# A nanobody against a response regulator: reading the interface

Target sequence: MSQVLIIDQSPSFRQKLASLLQSCNCSVVEAEDGLEAQVKFAEHLPDLVITDTIVPSLNGYQFCTWLRNHPHWNQVPVVFCSNRNTEFDRMWGLKKGANAYVVKSAMSQELPPILAILLRSGMQVKQVA
Starting nanobody sequence: QVQLVEYGGGSVQAGGYLRLSCVASGSIDSNTAMGWYRQAPGKERELVASIFDDGDAWYADSVKGRFTISRDNAKNTVYLQMNSLKPEDTAVYYCAASHLLRDSKEYWGQGTQVTVSS

The target is a response regulator from Spirulina subsalsa, a bacterial signalling protein, and the binder is a nanobody. Both chains are numbered sequentially as shown. The structures and the binding changes below are a computational model's predictions; none has been observed by experiment.

The site centers on the target helix holding E87, F88, M91, W92 and K96, with R84 and T86 in the loop just before it and I54, N59 and Y61 nearby. It offers greasy and aromatic surface edged with positive charge. In the starting nanobody, A33 and Y37 rest on F88, F52 covers W92 and K96, and D54 and D56 form salt bridges with K96. The third binding loop, around positions 96 to 106, runs along R84, F88 and Y61.

## The third loop beside R84 and F88

Problem: Trial 1 makes two replacements in the nanobody's third loop, S to Y at position 98 and E to I at position 106. S98 hydrogen-bonds to the target's R84 and touches F88; E106 lies against T86. What does more bulk do here?

Solution: The pair scores above the starting design and becomes the working design. Y98 keeps the R84 bond, adds one to D89, and covers T86, F88 and D89. I106 reaches F88 as well as T86. D56 trades its K96 salt bridge for contact with K95. Larger, greasier side chains probably suit the F88 surface, though the trial cannot divide the credit.

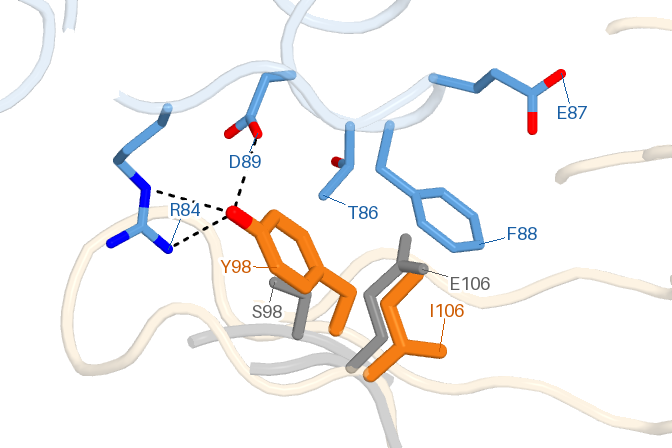
S98Y and E106I near target residues R84, T86, E87, F88 and D89, with old side chains gray, new ones orange and the target's residues blue. In every panel, a dashed line is a polar contact in that particular model; only those that persist from model to model count as bonds in the text.

## The first two loops over F88 and W92

Problem: Trial 2 combines S to T at position 30, A to R at position 33 and F to W at position 52. S30 has no steady contact, A33 sits on the target's F88, and F52 covers M91, W92 and K95. Can this surface take larger groups?

Solution: Predicted binding is far weaker, and the working design stands. The model settles on no reliable placement, so new contacts cannot be read. One plausible factor is R33, which would put a charge where a small greasy residue met F88.

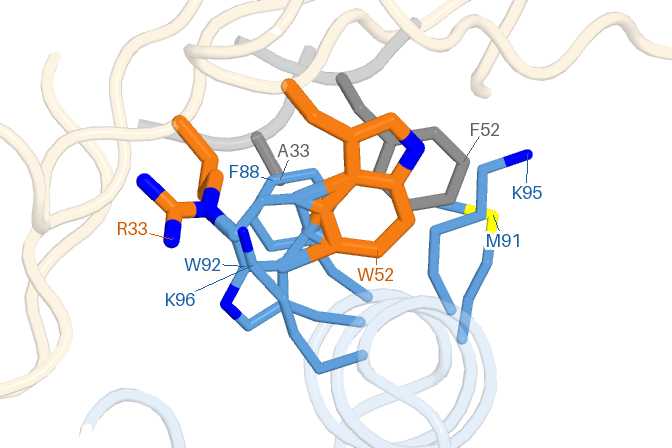
F52W and A33R near target residues F88, M91, W92, K95 and K96.

Problem: Trial 3 goes smaller at position 33, A to G, and stiffer at position 50, S to P. A33 packs against the target's F88, while S50 only grazes F88 and M91. Does the trade pay?

Solution: The calculation strongly disfavors it, and neither replacement is kept. P50 does gain firm contact with F88 and M91, but G33 merely brushes F88 and W92. Elsewhere L101 loses Y61 and I106 loses T86. Glycine's missing side chain may contribute, alongside these losses.

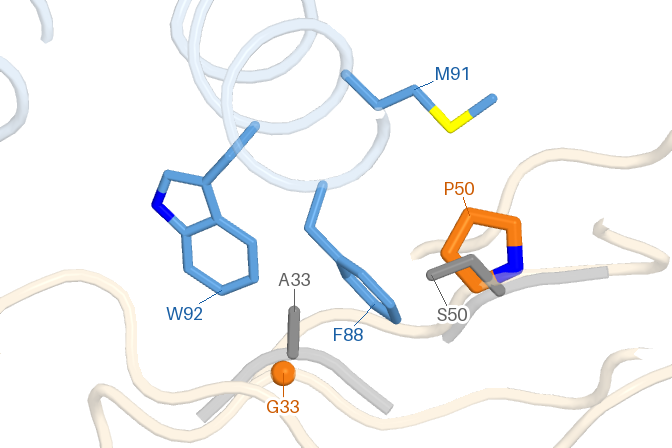
S50P and A33G near target residues F88, M91 and W92.

## Position 98, between R84 and D89

Problem: Trial 4 replaces Y with F at position 98 and D with E at position 53. Y98 hydrogen-bonds to the target's R84 and D89 and packs on T86, F88 and D89; D53 touches nothing steadily. How much does tyrosine's hydroxyl matter?

Solution: The variant falls far below the working design, which is unchanged. Its pose is too uncertain to show what F98 or E53 touches. Phenylalanine keeps the ring but cannot hydrogen-bond through its side chain, a likely handicap between two charged residues.

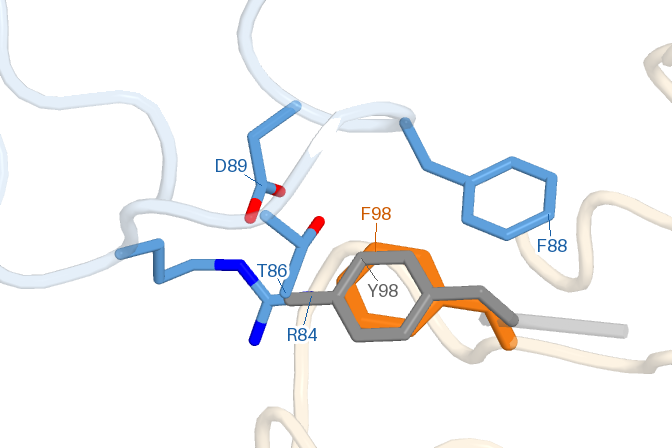
Y98F near target residues R84, T86, F88 and D89.

Problem: Trial 5 repeats Y to F at position 98, now with G to T at position 35. Y98 has the same bonds to R84 and D89, and G35 just grazes the target's F88. Does a different partner change the picture?

Solution: It does not: this version also underperforms in silico by a wide margin and is dropped. Again the model gives no dependable pose. The lost hydroxyl remains a reasonable suspect, but the added bulk of T35 could also be to blame.

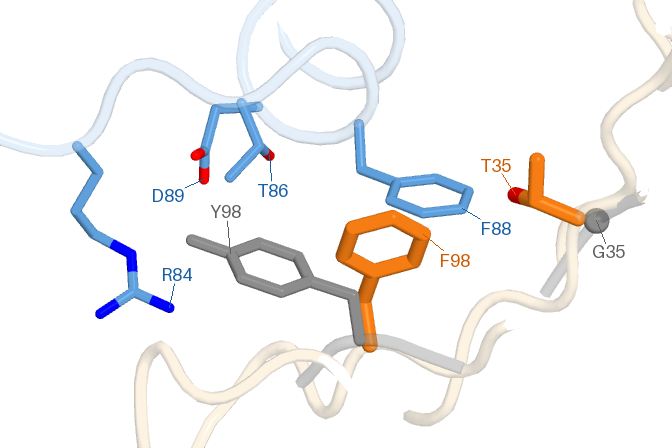
Y98F and G35T, laid onto the earlier design's pose, near target residues R84, T86, F88 and D89.

Problem: Trial 6 tries Y to W at position 98, again with D to E at position 53. Y98 still bonds to the target's R84 and D89, and D53 still has no steady contact. Would a bigger aromatic ring serve?

Solution: The modelled interface deteriorates severely, and Y98 stays. No trustworthy arrangement emerges for W98 or E53. Tryptophan is aromatic but bulkier and lacks the hydroxyl, so it may not replace tyrosine's mix of ring and polar group.

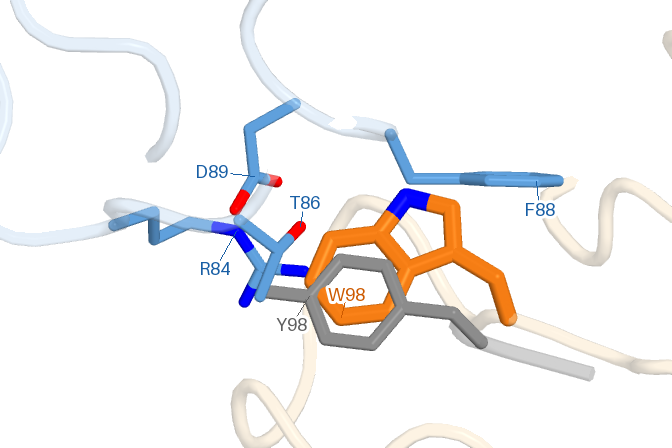
Y98W near target residues R84, T86, F88 and D89.

## The loop tip, from Y61 to R84

Problem: Trial 7 makes three replacements: S to E at position 30, D to R at position 53 and L to F at position 101. The first two positions lack steady contacts, while L101 packs on the target's I54, N59 and Y61. Can an aromatic ring take over from leucine?

Solution: Predicted binding is much weaker, so nothing is carried forward. Yet F101 touches the same three target residues, and E30 and R53 still touch nothing steadily. The contacts do not explain the size of the loss.

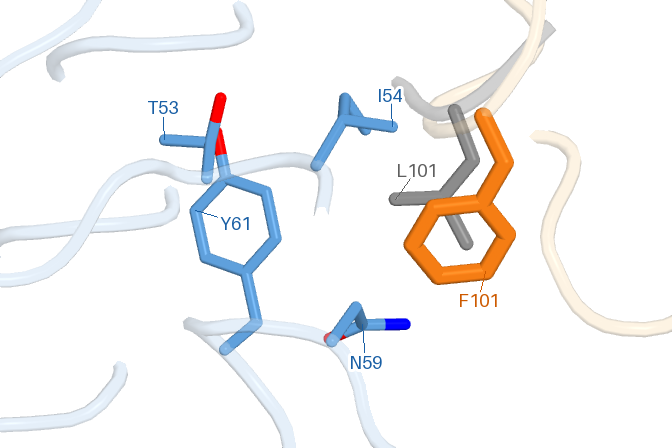
L101F near target residues T53, I54, N59 and Y61.

Problem: Trial 8 introduces D to F at position 53, H to Y at position 99 and L to K at position 100. D53 is idle; H99 and L100 both hydrogen-bond to the target's R84 through their backbones, and L100 also packs on F88 and W92. Is a charge tolerated at position 100?

Solution: The set scores far below the working design and is rejected. K100 keeps its backbone bond, touching Y61 and W92, but loses F88 and sits near K96, which is also positive. Y99 loses its backbone bond, D56 loses K95, and L101 loses Y61. Charge repulsion at K96 is one likely cost among several.

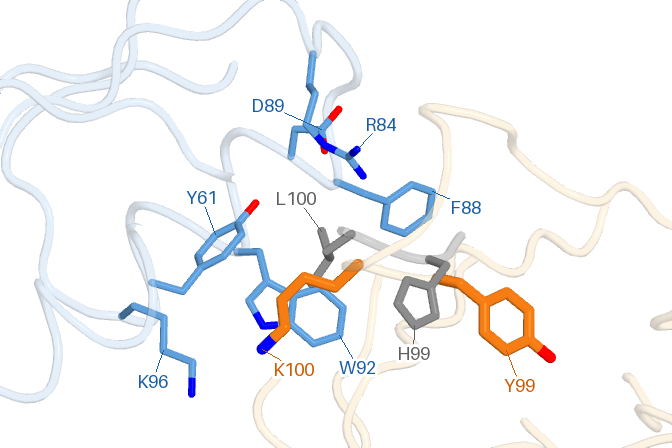
L100K and H99Y near target residues Y61, R84, F88, D89, W92 and K96.

Problem: Trial 9 replaces F with M at position 52, Y with R at position 98 and L with F at position 100. F52 covers the target's M91, W92 and K95; Y98 bonds to R84 and D89; L100 packs on F88 and W92. Does this reshuffle hold the site?

Solution: It underperforms in silico, clearly though less drastically than the sets just before it, and the working design remains. R98 forms a salt bridge with D89 but crowds R84 with like charge and loses T86. M52 keeps only W92. F100 adds Y61, and D56 regains K96. The repulsion at R84 may outweigh such gains.

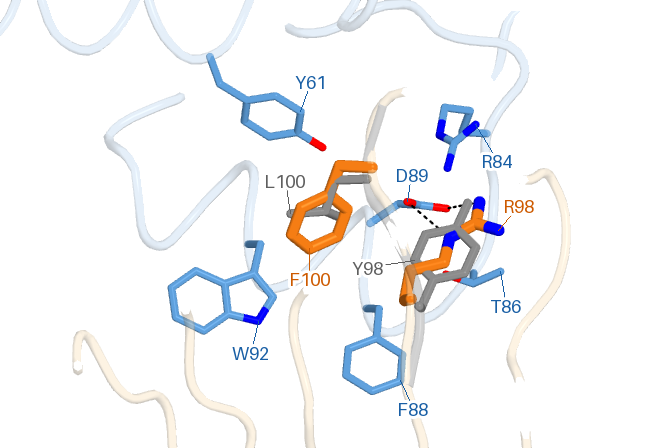
L100F and Y98R near target residues Y61, R84, T86, F88, D89 and W92.

Problem: Trial 10 changes D to Y at position 103 and S to R at position 104. D103 holds the target's R84 through a backbone hydrogen bond, and S104 scarcely reaches R84. What follows from altering charge and bulk together?

Solution: The calculation disfavors the pair heavily, and both original residues stay. The new contacts cannot be trusted, as the pose is unsettled. Swapping a negative residue for a neutral one and adding a positive one probably makes the surroundings of R84 less welcoming.

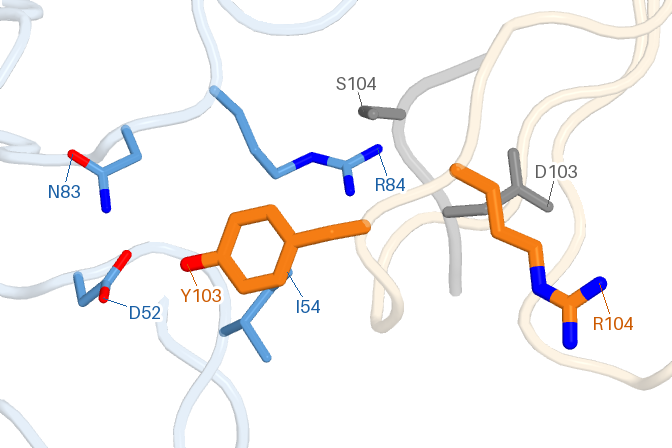
D103Y and S104R near target residues D52, I54, N83 and R84.

## The ground around W92 and the lysines

Problem: Trial 11 brings A to L at position 33, F to A at position 52 and H to N at position 99. A33 packs on the target's F88, F52 on M91, W92 and K95, and H99 gives R84 a backbone hydrogen bond. Can bulk move from one loop to another?

Solution: This set outperforms the working design in silico and replaces it. L33 now covers both F88 and W92, A52 keeps W92 alone, and N99 retains the backbone bond. D56 regains its salt bridge with K96, while W58 reaches K95. Leucine's greasy bulk probably helps at F88 and W92, but the three replacements are not separated.

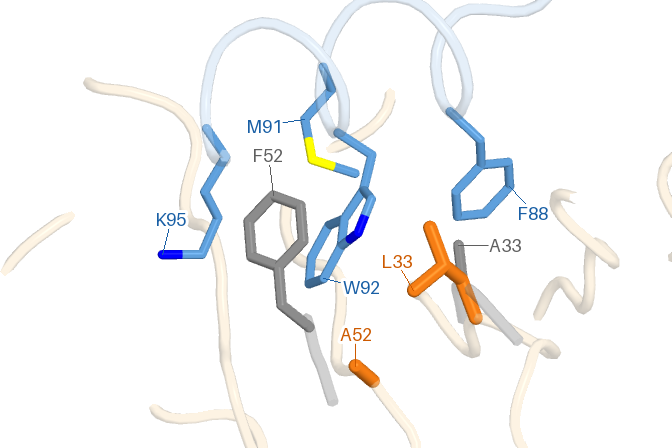
A33L and F52A near target residues F88, M91, W92 and K95.

Problem: Trial 12 replaces D with Y at position 56 and S with F at position 104. D56 packs on the target's W92 and forms salt bridges with K95 and K96; S104 barely meets R84 and T86. Can aromatic surface stand in for charge?

Solution: Predicted binding drops steeply, and D56 and S104 are retained. The model offers no firm pose for either newcomer. Tyrosine has no negative charge to pair with two lysines, which probably counts against it.

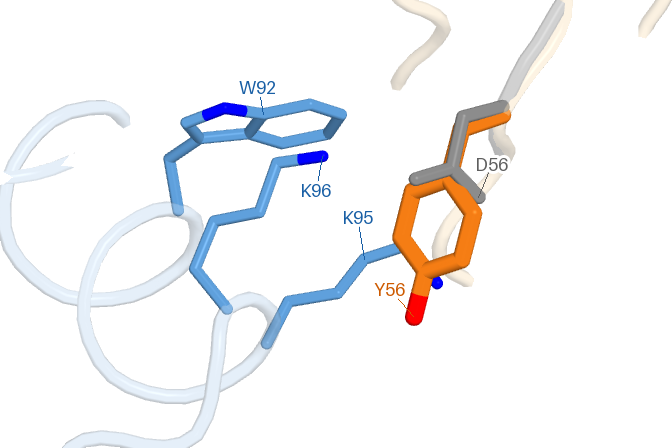
D56Y, laid onto the earlier design's pose, near target residues W92, K95 and K96.

Problem: Trial 13 tests N to Y at position 99 and I to L at position 106. N99 bonds to the target's R84 through its backbone, and I106 packs on T86 and F88. Are these places forgiving of size and shape?

Solution: The variant lands far below the working design, which carries on. Without a settled pose, the contacts offer no explanation. The bulk of Y99 is a possible cause, but L106 cannot be excluded.

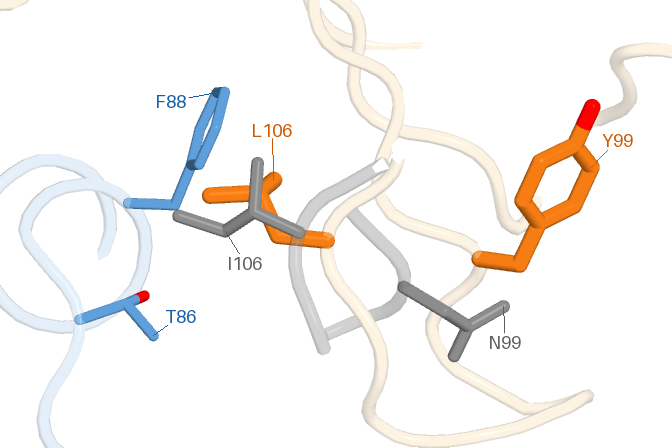
I106L and N99Y, laid onto the earlier design's pose, near target residues T86 and F88.

Problem: Trial 14 combines D to G at position 56, A to L at position 57 and Y to N at position 98. D56 pairs with the target's K95 and K96, A57 gives K95 a backbone hydrogen bond, and Y98 bonds to R84 and D89. What remains if all three change?

Solution: The modelled interface worsens greatly, and none of the three is adopted. No clear placement is found. G56 removes the negative charge and N98 removes the aromatic ring, so either loss could matter.

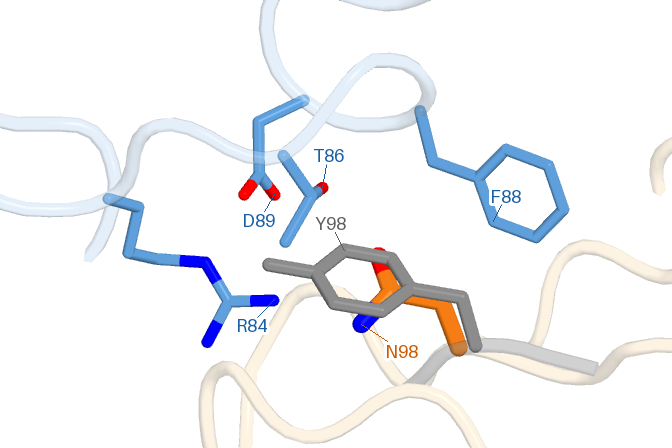
Y98N near target residues R84, T86, F88 and D89.

## The loop's far side, near T86

Problem: Trial 15 swaps S for Q at position 104 and I for L at position 106. S104 only skims the target's R84 and T86; I106 packs on T86 and F88. Does a longer polar residue add useful contact?

Solution: The pair is strongly disfavored by the calculation and set aside. Q104 does pack on R84, and D103 gains a backbone bond to it, but L106 loses T86 and W58 loses K95. Those losses may contribute, though they hardly account for so large a drop.

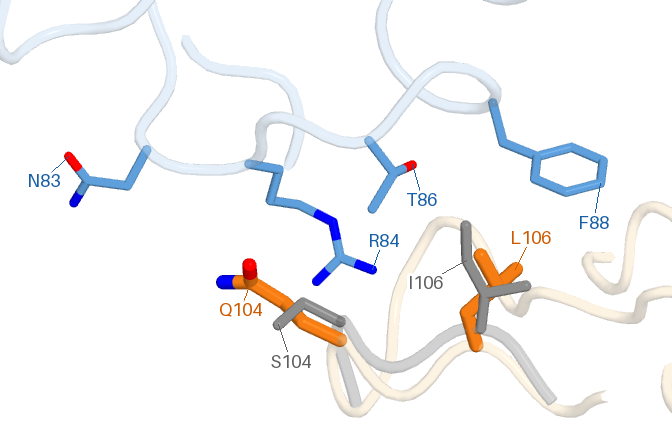
S104Q and I106L near target residues N83, R84, T86 and F88.

Problem: Trial 16 places P for A at position 52 and L for N at position 99. A52 rests on the target's W92, and N99 holds R84 by its backbone. Can both loops accept these residues?

Solution: Apparently not: predicted binding is far weaker, and A52 and N99 stay. The model reaches no reliable pose. Proline's rigidity may disturb the second loop, but this is only a guess.

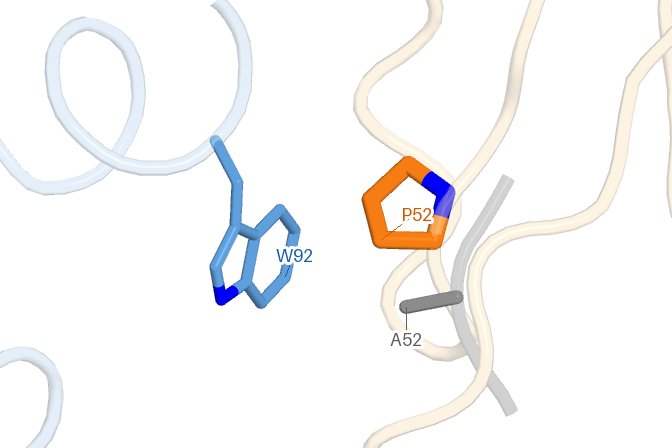
A52P near target residue W92.

Problem: Trial 17 joins Y to F at position 98, S to Y at position 104 and I to M at position 106. Y98 bonds to the target's R84 and D89, S104 lightly touches R84 and T86, and I106 packs on T86 and F88. Could a tyrosine at 104 make up for losing one at 98?

Solution: This version scores well below the working design and is discarded. Its contacts remain unresolved. F98 again lacks the hydroxyl, a loss that Y104 does not visibly repair.

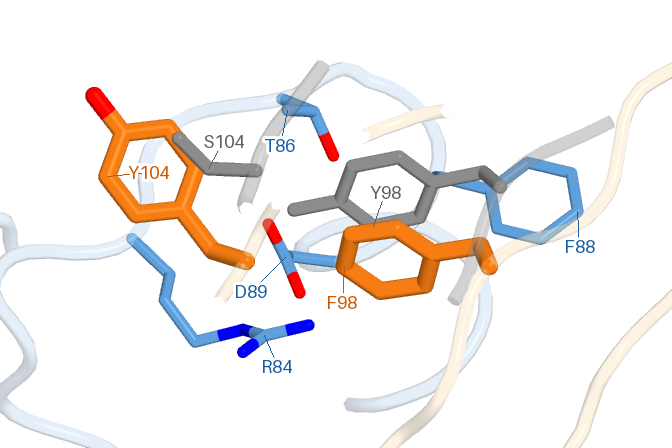
Y98F and S104Y near target residues R84, T86, F88 and D89.

Problem: Trial 18 replaces M with L at position 34 and S with V at position 104. M34 just grazes the target's F88, and S104 barely meets R84 and T86. Does a small greasy residue fit at 104?

Solution: Predicted binding is weaker, a plain rather than drastic loss, and the working design is kept. V104 packs on R84, while L34 loses its faint contact. A greasy side chain is probably a poor match for a charged one.

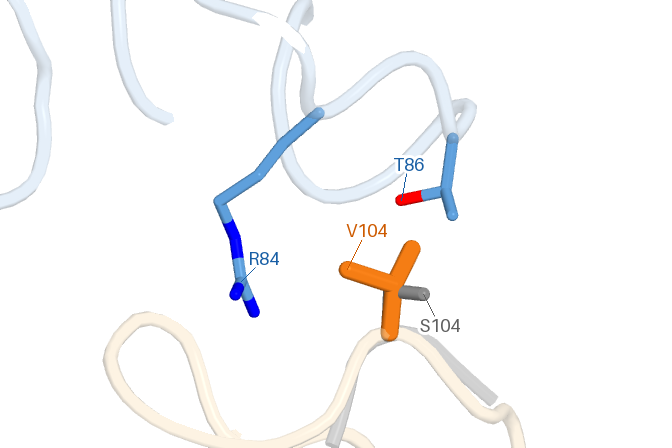
S104V near target residues R84 and T86.

## The whole interface

The best design overall is the one from trial 11, with L33, A52, Y98, N99 and I106. It is predicted to bind far better than the starting nanobody, with a confidently modelled interface.

Final nanobody sequence: QVQLVEYGGGSVQAGGYLRLSCVASGSIDSNTLMGWYRQAPGKERELVASIADDGDAWYADSVKGRFTISRDNAKNTVYLQMNSLKPEDTAVYYCAAYNLLRDSKIYWGQGTQVTVSS

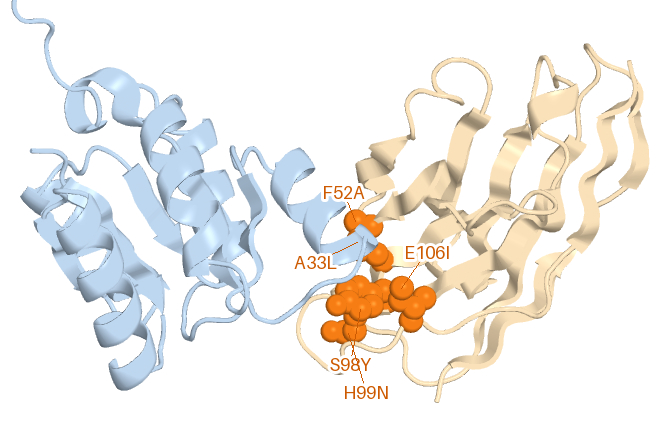
The whole final complex, with the target pale blue, the binder pale orange and the side chains that differ from the start as orange spheres.

## What this target wants from a binder

The predictions favor a greasy center with polar and charged edges. Against the target's F88 and W92, leucine at position 33 belongs to the best set, alongside a small alanine at 52; arginine or glycine at 33, and tryptophan, methionine or proline at 52, appear only in losing sets. Position 98 favors tyrosine, which joins an aromatic ring to hydrogen bonds with R84 and D89. Phenylalanine, tryptophan, asparagine and arginine all fare worse there, though never tested alone.

Near K95 and K96, the predictions favor keeping the negative charge of D56 and avoiding a positive one at position 100, where leucine serves. Isoleucine at 106 suits T86 and F88 better than leucine or methionine, as far as mixed trials can show. At 99, asparagine keeps the backbone bond to R84, while tyrosine and leucine occur only in losing sets. Position 104 is best left as serine: every larger residue tried there accompanies a loss, even when it gains contact with R84. More contact alone, then, is no guarantee of stronger predicted binding.